# Design review: a nanobody against holo-[acyl-carrier-protein] synthase

The target is holo-[acyl-carrier-protein] synthase from Ignavibacteria; the sequence used may be one domain of it.

Target sequence: MIVGTGVDIIEIDRIQKSIERYEDRFLNKIYTPTEIEYCSAKADKYRRFAARWAIKEAVYKALMKFDETIAWKDISVKNDSDGAPVLEELEKITRIKEMGISVHITLSHSNNYAVAMAIAEK

Starting nanobody sequence: QVQLQESGGGLVQAGGSLRLSCAASGSTLSKMIVDWDRQAPGKQRELVATIESGGTTNYADSVKGRFTISRDNAKNTVYLQMNSLKPEDTAVYYCNAFDVRFGRGFEEYWGQGTQVTVSS

Structure prediction before any mutation:
């Protein structure tokens, strides 16, 4: 049974401008060290940072009714062995799973946008 | 509208102390990340200190052990206590706040700046 949903779309250029202007001040407020290391090593790093922003917004929207205290860095994205994005099982995500809630994420992008969706099911 | 007002700047002898204040209206600083930046004549603006919404603080190497950032939520104010001041600390000091809560995007607010002059 679906118990939560979230979607977010973000302009890649907005994320790029924030990173260029604020550098570590922006990055360290939004992303985990795992995410920064992964994205910064890629040629398309701004697209990857934008995708993670969209995932974090989408996941928050899907989960906020279960835990309003979820913050940006409580939601951390890594890639599984097939390269698909998955949530790192940090403390608050682990707690959600212990409530019997499974969270599914996906993302897509176009020329200038990243979009993400999150579905919470029980 | 969020507005930030710095105060507490002035002229001080080397080795002296000052406490800068950044008072906010229009929103609650306790939910924001607050930075103190400074800009000396002819130089680029540099980050001096940060206090996160959860209370974690960070400092530039040039001020560690001499400056302390703190927050008084009852007064909606962030402070920068500056001890053992050096002529190199002479600059305009800016308060800068970031609202990064979900659904708000990344919003930034600046104060007008307060001058600190350290005489030798």
């Amino acid at each position: 049974m679906i118990v939560g949903t979230g979607v977010d779309i973000i302009e890649i250029d907005r994320i790029q401008k924030s990173i260029e202007r604020y550098e570590d001040r922006f990055l360290n407020k939004i992303y985990t060290p795992t995410e920064i290391e992964y994205c910064s090593a890629k040629a398309d790093k701004y697209r990857r940072f934008a995708a993670r922003w969209a995932i974090k917004e989408a996941v928050y929207k899907a989960l906020m009714k279960f835990d309003e205290t979820i913050a940006w860095k409580d939601i951390s994205v890594k890639n599984d062995s097939d390269g698909a994005p998955v949530l790192e099982e940090l403390e608050k995500i682990t707690r959600i799973k212990e409530m019997g809630i499974s969270v599914h994420i996906t993302l897509s992008h176009s020329n200038n946008y990243a979009v993400a969706m999150a579905i919470a099911e029980k | 509208q969020v507005q930030l007002q710095e105060s507490g700047g002035g002229l001080v002898q080397a080795g002296g102390s000052l406490r800068l204040s950044c008072a906010a209206s229009g929103s609650t600083l306790s939910k924001m990340i607050v930075d103190w930046d400074r800009q000396a004549p002819g130089k680029q603006r540099e980050l001096v200190a940060t206090i996160e919404s959860g209370g974690t603080t960070n400092y530039a190497d040039s001020v560690k052990g001499r400056f302390t950032i703190s927050r008084d939520n009852a007064k909606n104010t962030v402070y920068l206590q500056m001890n053992s001041l050096k002529p190199e600390d002479t600059a305009v000091y800016y308060c800068n706040a970031f609202d990064v809560r979900f659904g708000r995007g990344f919003e930034e607010y600046w104060g007008q700046g307060t001058q600190v002059t350290v005489s030798s």

All structures and binding outcomes described here were computed by models; none was measured in an experiment.

## Trial 1: p.Phe106Asp

The mutation p.Phe106Asp, in CDR3, is predicted to be deleterious relative to the parent sequence, here the starting nanobody. Phe106 lay against target residues Tyr22 and Phe26, an aromatic pairing. The model did not place Asp106 reliably, so its new contacts cannot be read. A likely reason for the loss is that a small, charged side chain cannot replace a large nonpolar one beside these rings. The parent sequence stayed unchanged.

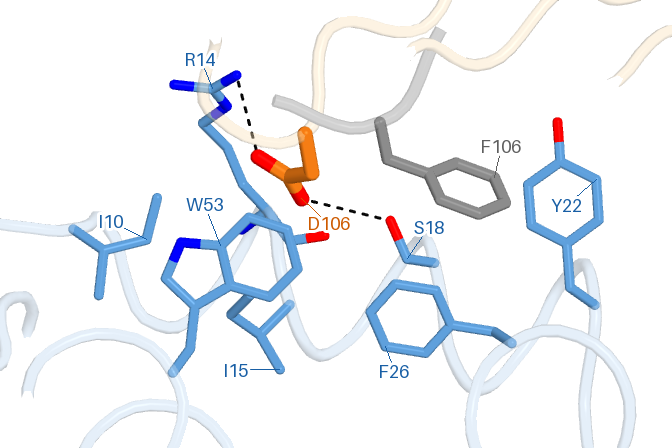
Close-up of p.Phe106Asp near target residues Tyr22 and Phe26, with the old side chain gray, the new one orange and the target's residues blue. Only one of the repeated predictions is pictured each time, with dashes for its possible hydrogen bonds; the text follows the consensus of the predictions, so the two can differ.

## Trial 2: p.Gly103Ser/p.Phe106Leu

Predicted binding is greatly improved by this pair of CDR3 mutations. Phe106 had touched the target's Tyr22 and Phe26. Leu106 kept Phe26, left Tyr22, and reached target residues Ile10, Arg14, Ile15 and Trp53, while its backbone hydrogen-bonded to Arg14. At position 103, the backbone hydrogen bond to the target's Glu57 was the same with serine as with glycine.

Elsewhere, binder Asp35 added a salt bridge to target Arg21, Glu107 formed one with Arg14, and Phe98 met Ser18. The broader nonpolar contact of Leu106 probably helped, but the two mutations were not tested apart. Both were carried into the new parent sequence.

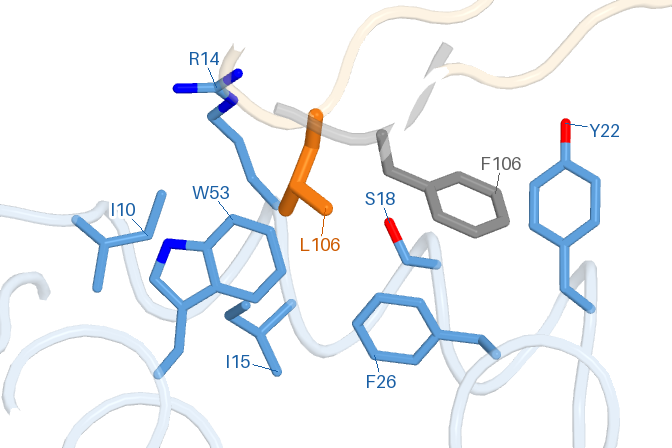
Close-up of p.Phe106Leu beside target residues Ile10, Arg14, Ile15, Phe26 and Trp53.

## Trial 3: p.Arg101Tyr/p.Glu107Asp

These two CDR3 mutations are together predicted to weaken binding. Arg101 had only a marginal contact with target Trp72, and Tyr101 did little more, grazing Glu57 and Trp72. The clearer change was at position 107, where Glu107 had formed a salt bridge with target Arg14 and Asp107 held no stable contact. Asp is shorter by one carbon, which may explain the lost pairing.

The binder's Ser53 also lost a hydrogen bond to Lys29, and Glu108 its salt bridge with Arg21, although Val100 gained contact with Trp53 and Trp72. The blame cannot be divided between the mutations, and neither was kept.

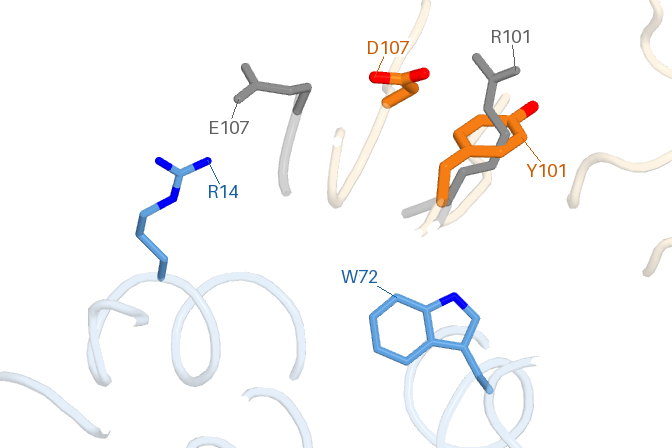
Close-up of p.Arg101Tyr/p.Glu107Asp with target residues Arg14 and Trp72.

## Trial 4: p.Asp35Glu/p.Glu52Trp

The combination, one mutation in CDR1 and one in CDR2, is predicted to be strongly deleterious. Asp35 had made salt bridges with target Arg21 and Arg25; Glu35 kept the charge but lost both, resting against Tyr22 instead. Glu52 had lain against Arg25, and Trp52 covered both Arg25 and Lys29.

Around them, binder Ile33 and Thr50 lost contact with Arg25, and Val100 lost Phe26, while Phe102 gained Ile75. Both new side chains are larger than the old ones, so crowding is a plausible cause, though neither mutation was isolated. The parent sequence was retained.

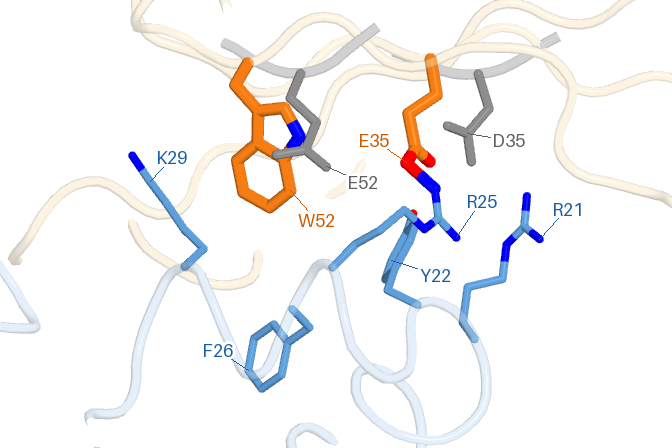
Close-up of p.Asp35Glu/p.Glu52Trp near target residues Arg21, Tyr22, Arg25 and Lys29.

## Trial 5: p.Asp35Asn/p.Ser103Leu

This pair is predicted to be beneficial. In CDR1, Asp35 gave up its salt bridges with target Arg21 and Arg25, and the neutral Asn35 instead hydrogen-bonded to Tyr22 and lay against it. In CDR3, Leu103 kept the backbone hydrogen bond to Glu57 that Ser103 had made, and added side-chain contacts with Tyr60, Lys61 and Met64.

The binder's Glu52 gained a salt bridge with Lys29, Asn58 touched Arg25, and the backbone of Gly105 hydrogen-bonded to Arg14; Ile33 and Thr50 lost their contacts with Arg25. The added nonpolar contact at 103 may have outweighed the lost charge pairs, but the trial does not separate the two. Both mutations entered the parent sequence.

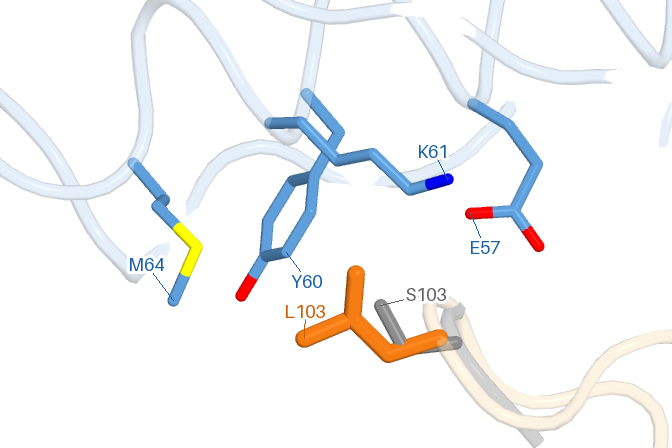
Close-up of p.Ser103Leu beside target residues Glu57, Tyr60, Lys61 and Met64.

## Trial 6: p.Phe102Val/p.Glu107Tyr

Predicted binding is greatly reduced by these CDR3 mutations. Phe102 had lain across target residues Lys56, Glu57, Tyr60, Ala71 and Trp72; Val102 kept only a faint contact with Glu57. Glu107 and Tyr107 were alike in touching Arg14 only lightly.

The binder's Glu52 lost its salt bridge with Lys29, Ile33 its contact with Tyr22, and Gly105 its backbone hydrogen bond to Arg14. New polar contacts, Asn96 with Tyr22 and Glu108 with Arg21, did not compensate. Valine is probably too small to fill the space of the phenyl ring, although the pairing leaves some doubt. The parent sequence stood.

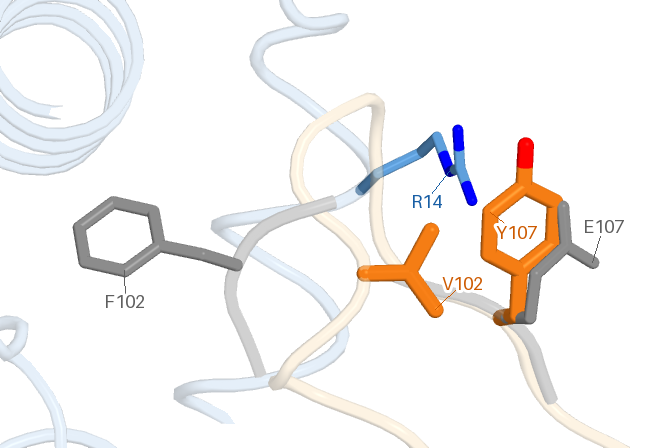
Close-up of p.Phe102Val/p.Glu107Tyr with target residue Arg14, the old binder being laid onto the new pose.

## Trial 7: p.Glu52Gln/p.Leu103Asn

The double mutation is predicted to be deleterious. In CDR2, Glu52 had formed a salt bridge with target Lys29, while the uncharged Gln52 only brushed Arg25 and Lys29. In CDR3, Asn103 preserved the backbone hydrogen bond to Glu57 and the contact with Lys61, but lost Tyr60 and Met64. Binder Asn96 gained a hydrogen bond to Tyr22.

Polar asparagine is likely a poorer partner than leucine for this partly nonpolar surface, and the lost charge pair may also matter. Neither mutation was adopted.

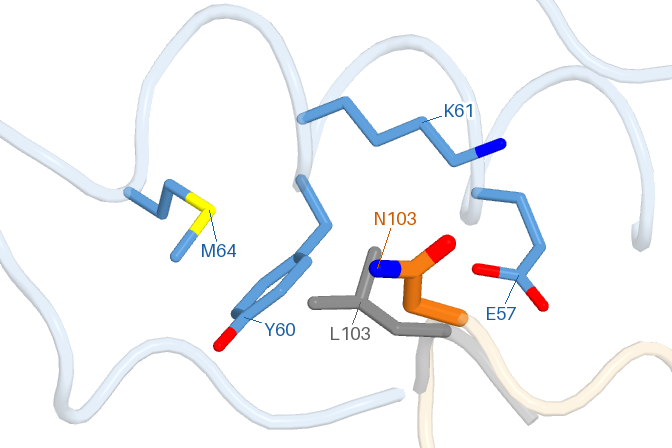
Close-up of p.Leu103Asn with target residues Glu57, Tyr60, Lys61 and Met64.

## Trial 8: p.Phe102His/p.Gly105Arg

Together, these CDR3 mutations are predicted to weaken binding severely. Before the change, Phe102 contacted target residues Lys56, Glu57, Tyr60, Ala71 and Trp72, and the backbone of Gly105 hydrogen-bonded to Arg14. Neither His102 nor Arg105 was placed with confidence, so no replacement contacts can be claimed.

Histidine is aromatic but more polar than phenylalanine, and Arg105 brings a positive charge to a position that had faced Arg14. Either could contribute. The parent sequence was left as it was.

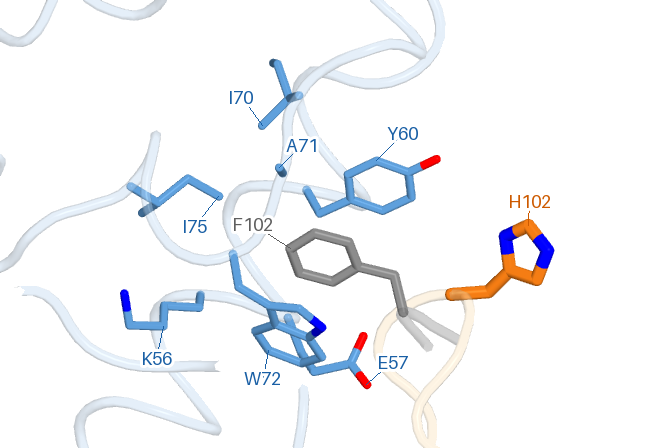
Close-up of p.Phe102His with target residues Lys56, Glu57, Tyr60, Ala71 and Trp72, the variant being laid onto the earlier design's pose.

## Trial 9: p.Phe102Ser

This single mutation is predicted to be strongly deleterious. It replaced the phenyl ring that touched target residues Lys56, Glu57, Tyr60, Ala71 and Trp72 with a small polar group, whose position the model could not settle. Because nothing else changed, the result points directly to residue 102. The likely reason is the loss of a large nonpolar surface. Phe102 was kept.

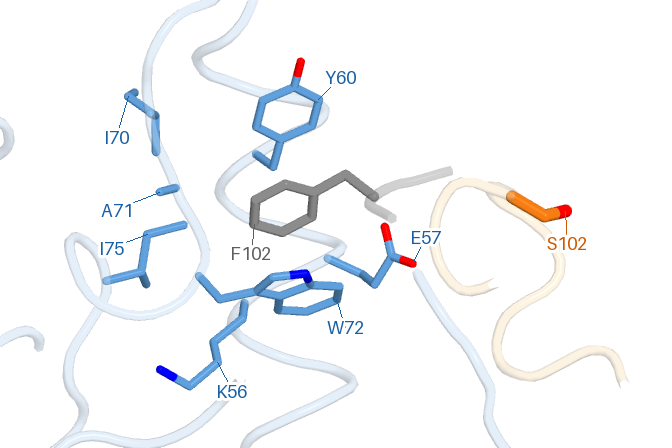
Close-up of p.Phe102Ser with target residues Lys56, Glu57, Tyr60, Ala71 and Trp72, the variant being laid onto the earlier design's pose.

## Trial 10: p.Leu103Gly

Predicted binding is reduced by p.Leu103Gly. The backbone hydrogen bond from position 103 to target Glu57 survived, but the side-chain contacts with Tyr60, Lys61 and Met64 disappeared. The binder's Glu52 also lost its salt bridge with Lys29.

With a single mutation, the comparison shows that the leucine side chain matters in the model beyond the backbone bond, probably through its nonpolar contact. Leu103 remained in the parent sequence.

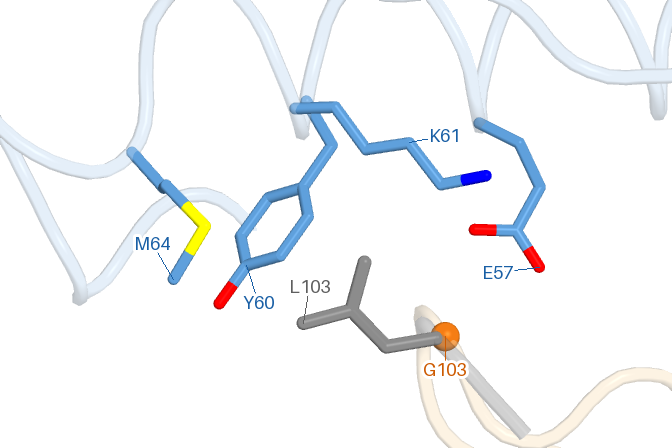
Close-up of p.Leu103Gly with target residues Glu57, Tyr60, Lys61 and Met64.

## Trial 11: p.Asn35Trp

The CDR1 mutation p.Asn35Trp is predicted to be strongly deleterious. Asn35 had both hydrogen-bonded to target Tyr22 and lain against it; Trp35 kept only the packing. Binder Glu52 lost its salt bridge with Lys29 and Asn96 its hydrogen bond to Arg21, while Val100 gained contact with Ile30.

Tryptophan is much larger than asparagine, so it probably disturbed neighbouring contacts as well as removing the polar one. The mutation was not carried forward.

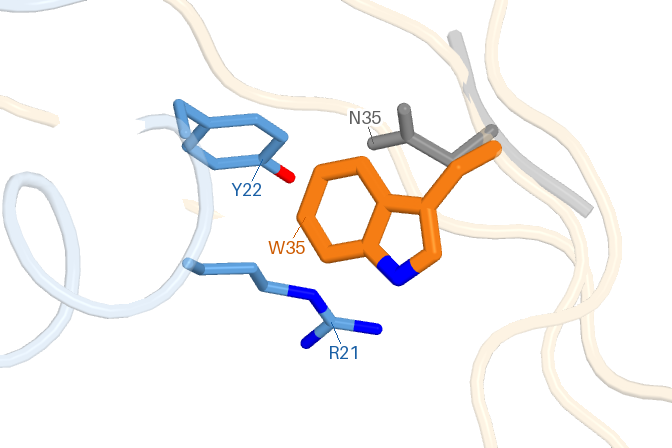
Close-up of p.Asn35Trp near target residues Arg21 and Tyr22.

## Trial 12: p.Glu52Asp/p.Glu107Tyr

This pair is predicted to be neutral. In CDR2, Glu52 had made a salt bridge with target Lys29, whereas the shorter Asp52 held no stable contact. In CDR3, Tyr107 lay against Arg14, which Glu107 had barely reached. The binder's Glu108 also gained a salt bridge with Arg21.

The gains may have offset the loss, but the pair cannot show this. With no predicted advantage, the parent sequence was retained.

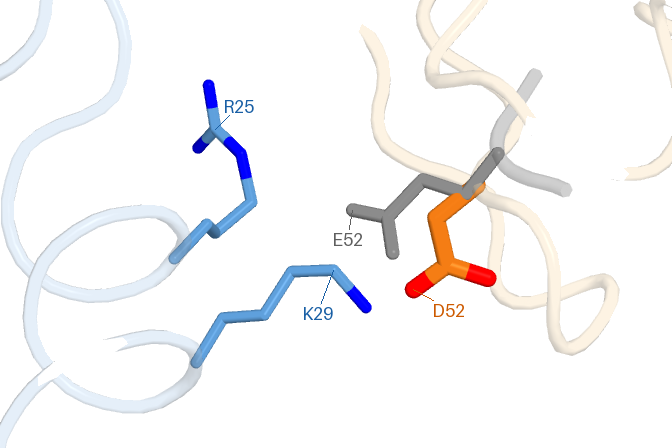
Close-up of p.Glu52Asp near target residues Arg25 and Lys29.

## Trial 13: p.Arg101Glu/p.Leu103Asn

These CDR3 mutations are predicted to weaken binding severely. Arg101 and Glu101 both made only slight contact with target Glu57 and Trp72. Asn103 kept the backbone hydrogen bond to Glu57 and the contact with Lys61, but again lost Tyr60 and Met64.

The binder's Ile33 lost Tyr22, Glu52 its salt bridge with Lys29, and Asn58 its contact with Arg25; Asn96 gained a hydrogen bond to Tyr22. Repulsion between Glu101 and the target's Glu57 may have added to the cost of losing Leu103, but the effects are not separated. Both mutations were dropped.

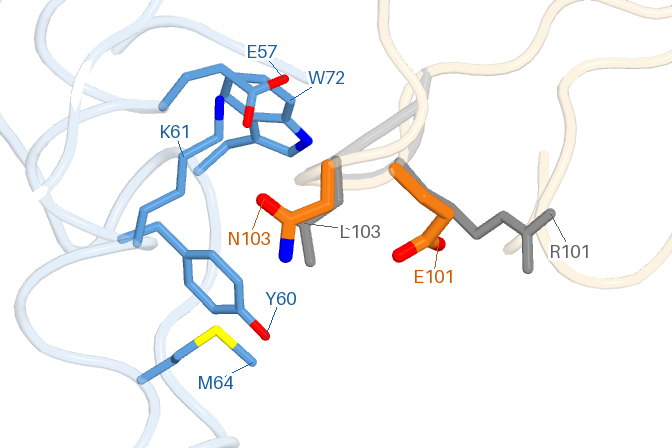
Close-up of p.Arg101Glu/p.Leu103Asn with target residues Glu57, Tyr60, Lys61, Met64 and Trp72.

## Trial 14: p.Arg101Val

The single mutation p.Arg101Val is predicted to strengthen binding. Its own contacts hardly explain this, since Val101, like Arg101, only skimmed target residues Glu57 and Trp72.

The differences lay elsewhere. Binder Asn35 moved its hydrogen bond from Tyr22 to Arg25 and no longer lay against Tyr22, Leu47 and Thr50 came to rest on Arg25, and Ile33 lost Tyr22. Whether these shifts caused the gain is unclear. Val101 joined the parent sequence.

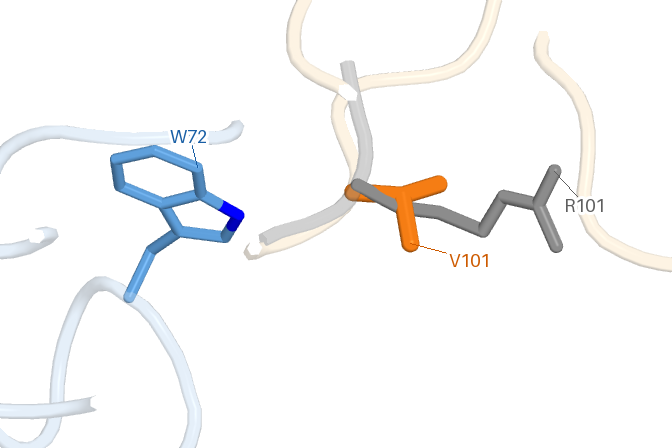
Close-up of p.Arg101Val near target residue Trp72.

## Trial 15: p.Ser53Asn/p.Val100Tyr

Predicted binding is greatly reduced by this pair. In CDR3, Val100 had lain among target residues Phe26, Ile30, Trp53 and Trp72, with a backbone hydrogen bond to Trp72. Tyr100 kept that bond and gained contact and a hydrogen bond with Ser18, but lost its packing against Trp72. In CDR2, Asn53 made only slight contact with Lys29, where Ser53 had none that was stable.

Binder Asn96 lost contact with Tyr22, and Phe98 with Phe26. The bulk of tyrosine probably displaced these neighbours, although the mutations were tested only together. Neither was kept.

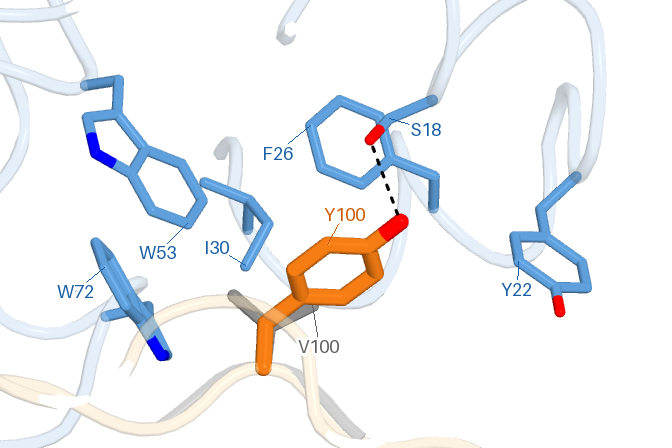
Close-up of p.Val100Tyr among target residues Ser18, Phe26, Ile30, Trp53 and Trp72.

## Trial 16: p.Phe98Trp/p.Val100Ile

This CDR3 pair is predicted to be deleterious, yet the direct contacts were unchanged. Trp98, like Phe98, lay against target Tyr22, Arg25 and Phe26. Ile100 matched Val100 in touching Phe26, Ile30, Trp53 and Trp72 and in its backbone hydrogen bond to Trp72.

Only nearby contacts were lost: binder Leu47 with Arg25, and Asn96 with Tyr22. Both new side chains are larger, so a tight fit is a possible reason, but the contacts do not settle it. The parent sequence stayed.

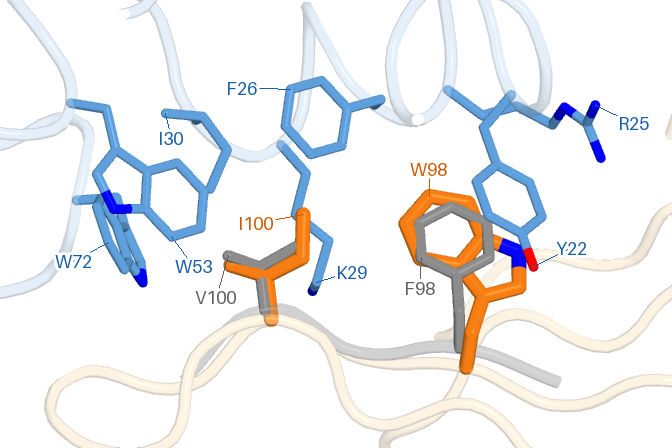
Close-up of p.Phe98Trp/p.Val100Ile with target residues Tyr22, Arg25, Phe26, Ile30, Trp53 and Trp72.

## Trial 17: p.Ile33Met

The CDR1 mutation p.Ile33Met is predicted to weaken binding. Ile33 had lain against target Arg25 and Lys29, and Met33 kept only Arg25. Binder Asn96 lost contact with Tyr22, while Leu106 gained Phe26. The more flexible methionine may hold its place less well than isoleucine. Ile33 was retained.

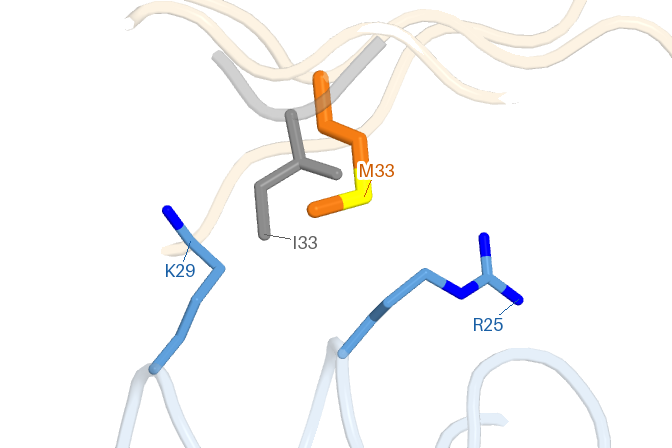
Close-up of p.Ile33Met near target residues Arg25 and Lys29.

## The resulting design

The best design overall was the parent sequence established by p.Arg101Val. It differs from the starting nanobody by p.Asp35Asn, p.Arg101Val, p.Gly103Leu and p.Phe106Leu, and its predicted binding is greatly improved.

Final nanobody sequence: QVQLQESGGGLVQAGGSLRLSCAASGSTLSKMIVNWDRQAPGKQRELVATIESGGTTNYADSVKGRFTISRDNAKNTVYLQMNSLKPEDTAVYYCNAFDVVFLRGLEEYWGQGTQVTVSS

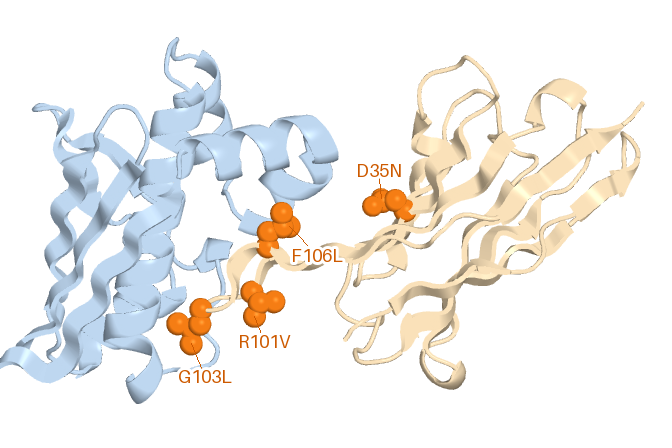
The whole final complex, with the target pale blue, the binder pale orange, and the side chains that differ from the start shown as orange spheres.

## What this target wants from a binder

The predictions favor a CDR3 that presents nonpolar side chains to the target's helices and the neighbouring loop. Phe102 is the clearest requirement: it covers Lys56, Glu57, Tyr60, Ala71 and Trp72, and serine alone was strongly unfavorable there. Valine and histidine also fared badly, though each came with a second mutation. Leu103 suits Tyr60, Lys61 and Met64; glycine was worse even with the backbone bond to Glu57 intact, and asparagine appeared only in unfavorable pairs.

Val100 fits among Phe26, Ile30, Trp53 and Trp72, and Phe98 against Tyr22, Arg25 and Phe26. Larger replacements are best treated with caution, since they were tested only in pairs. At position 106, aspartate was unfavorable and leucine came with a large gain, shared with a change at 103; Leu106 has no listed contact in the final complex, so its role is uncertain.

Near Arg21, Tyr22 and Arg25, a compact polar residue such as Asn35 is favored over tryptophan, and Ile33 over methionine. A salt bridge from position 35 is not essential in these models. Position 101 favors valine over arginine for reasons the contacts leave open, and glutamate there, near Glu57, looks risky. Positions 52 and 107 seem more tolerant, as changing both together was neutral.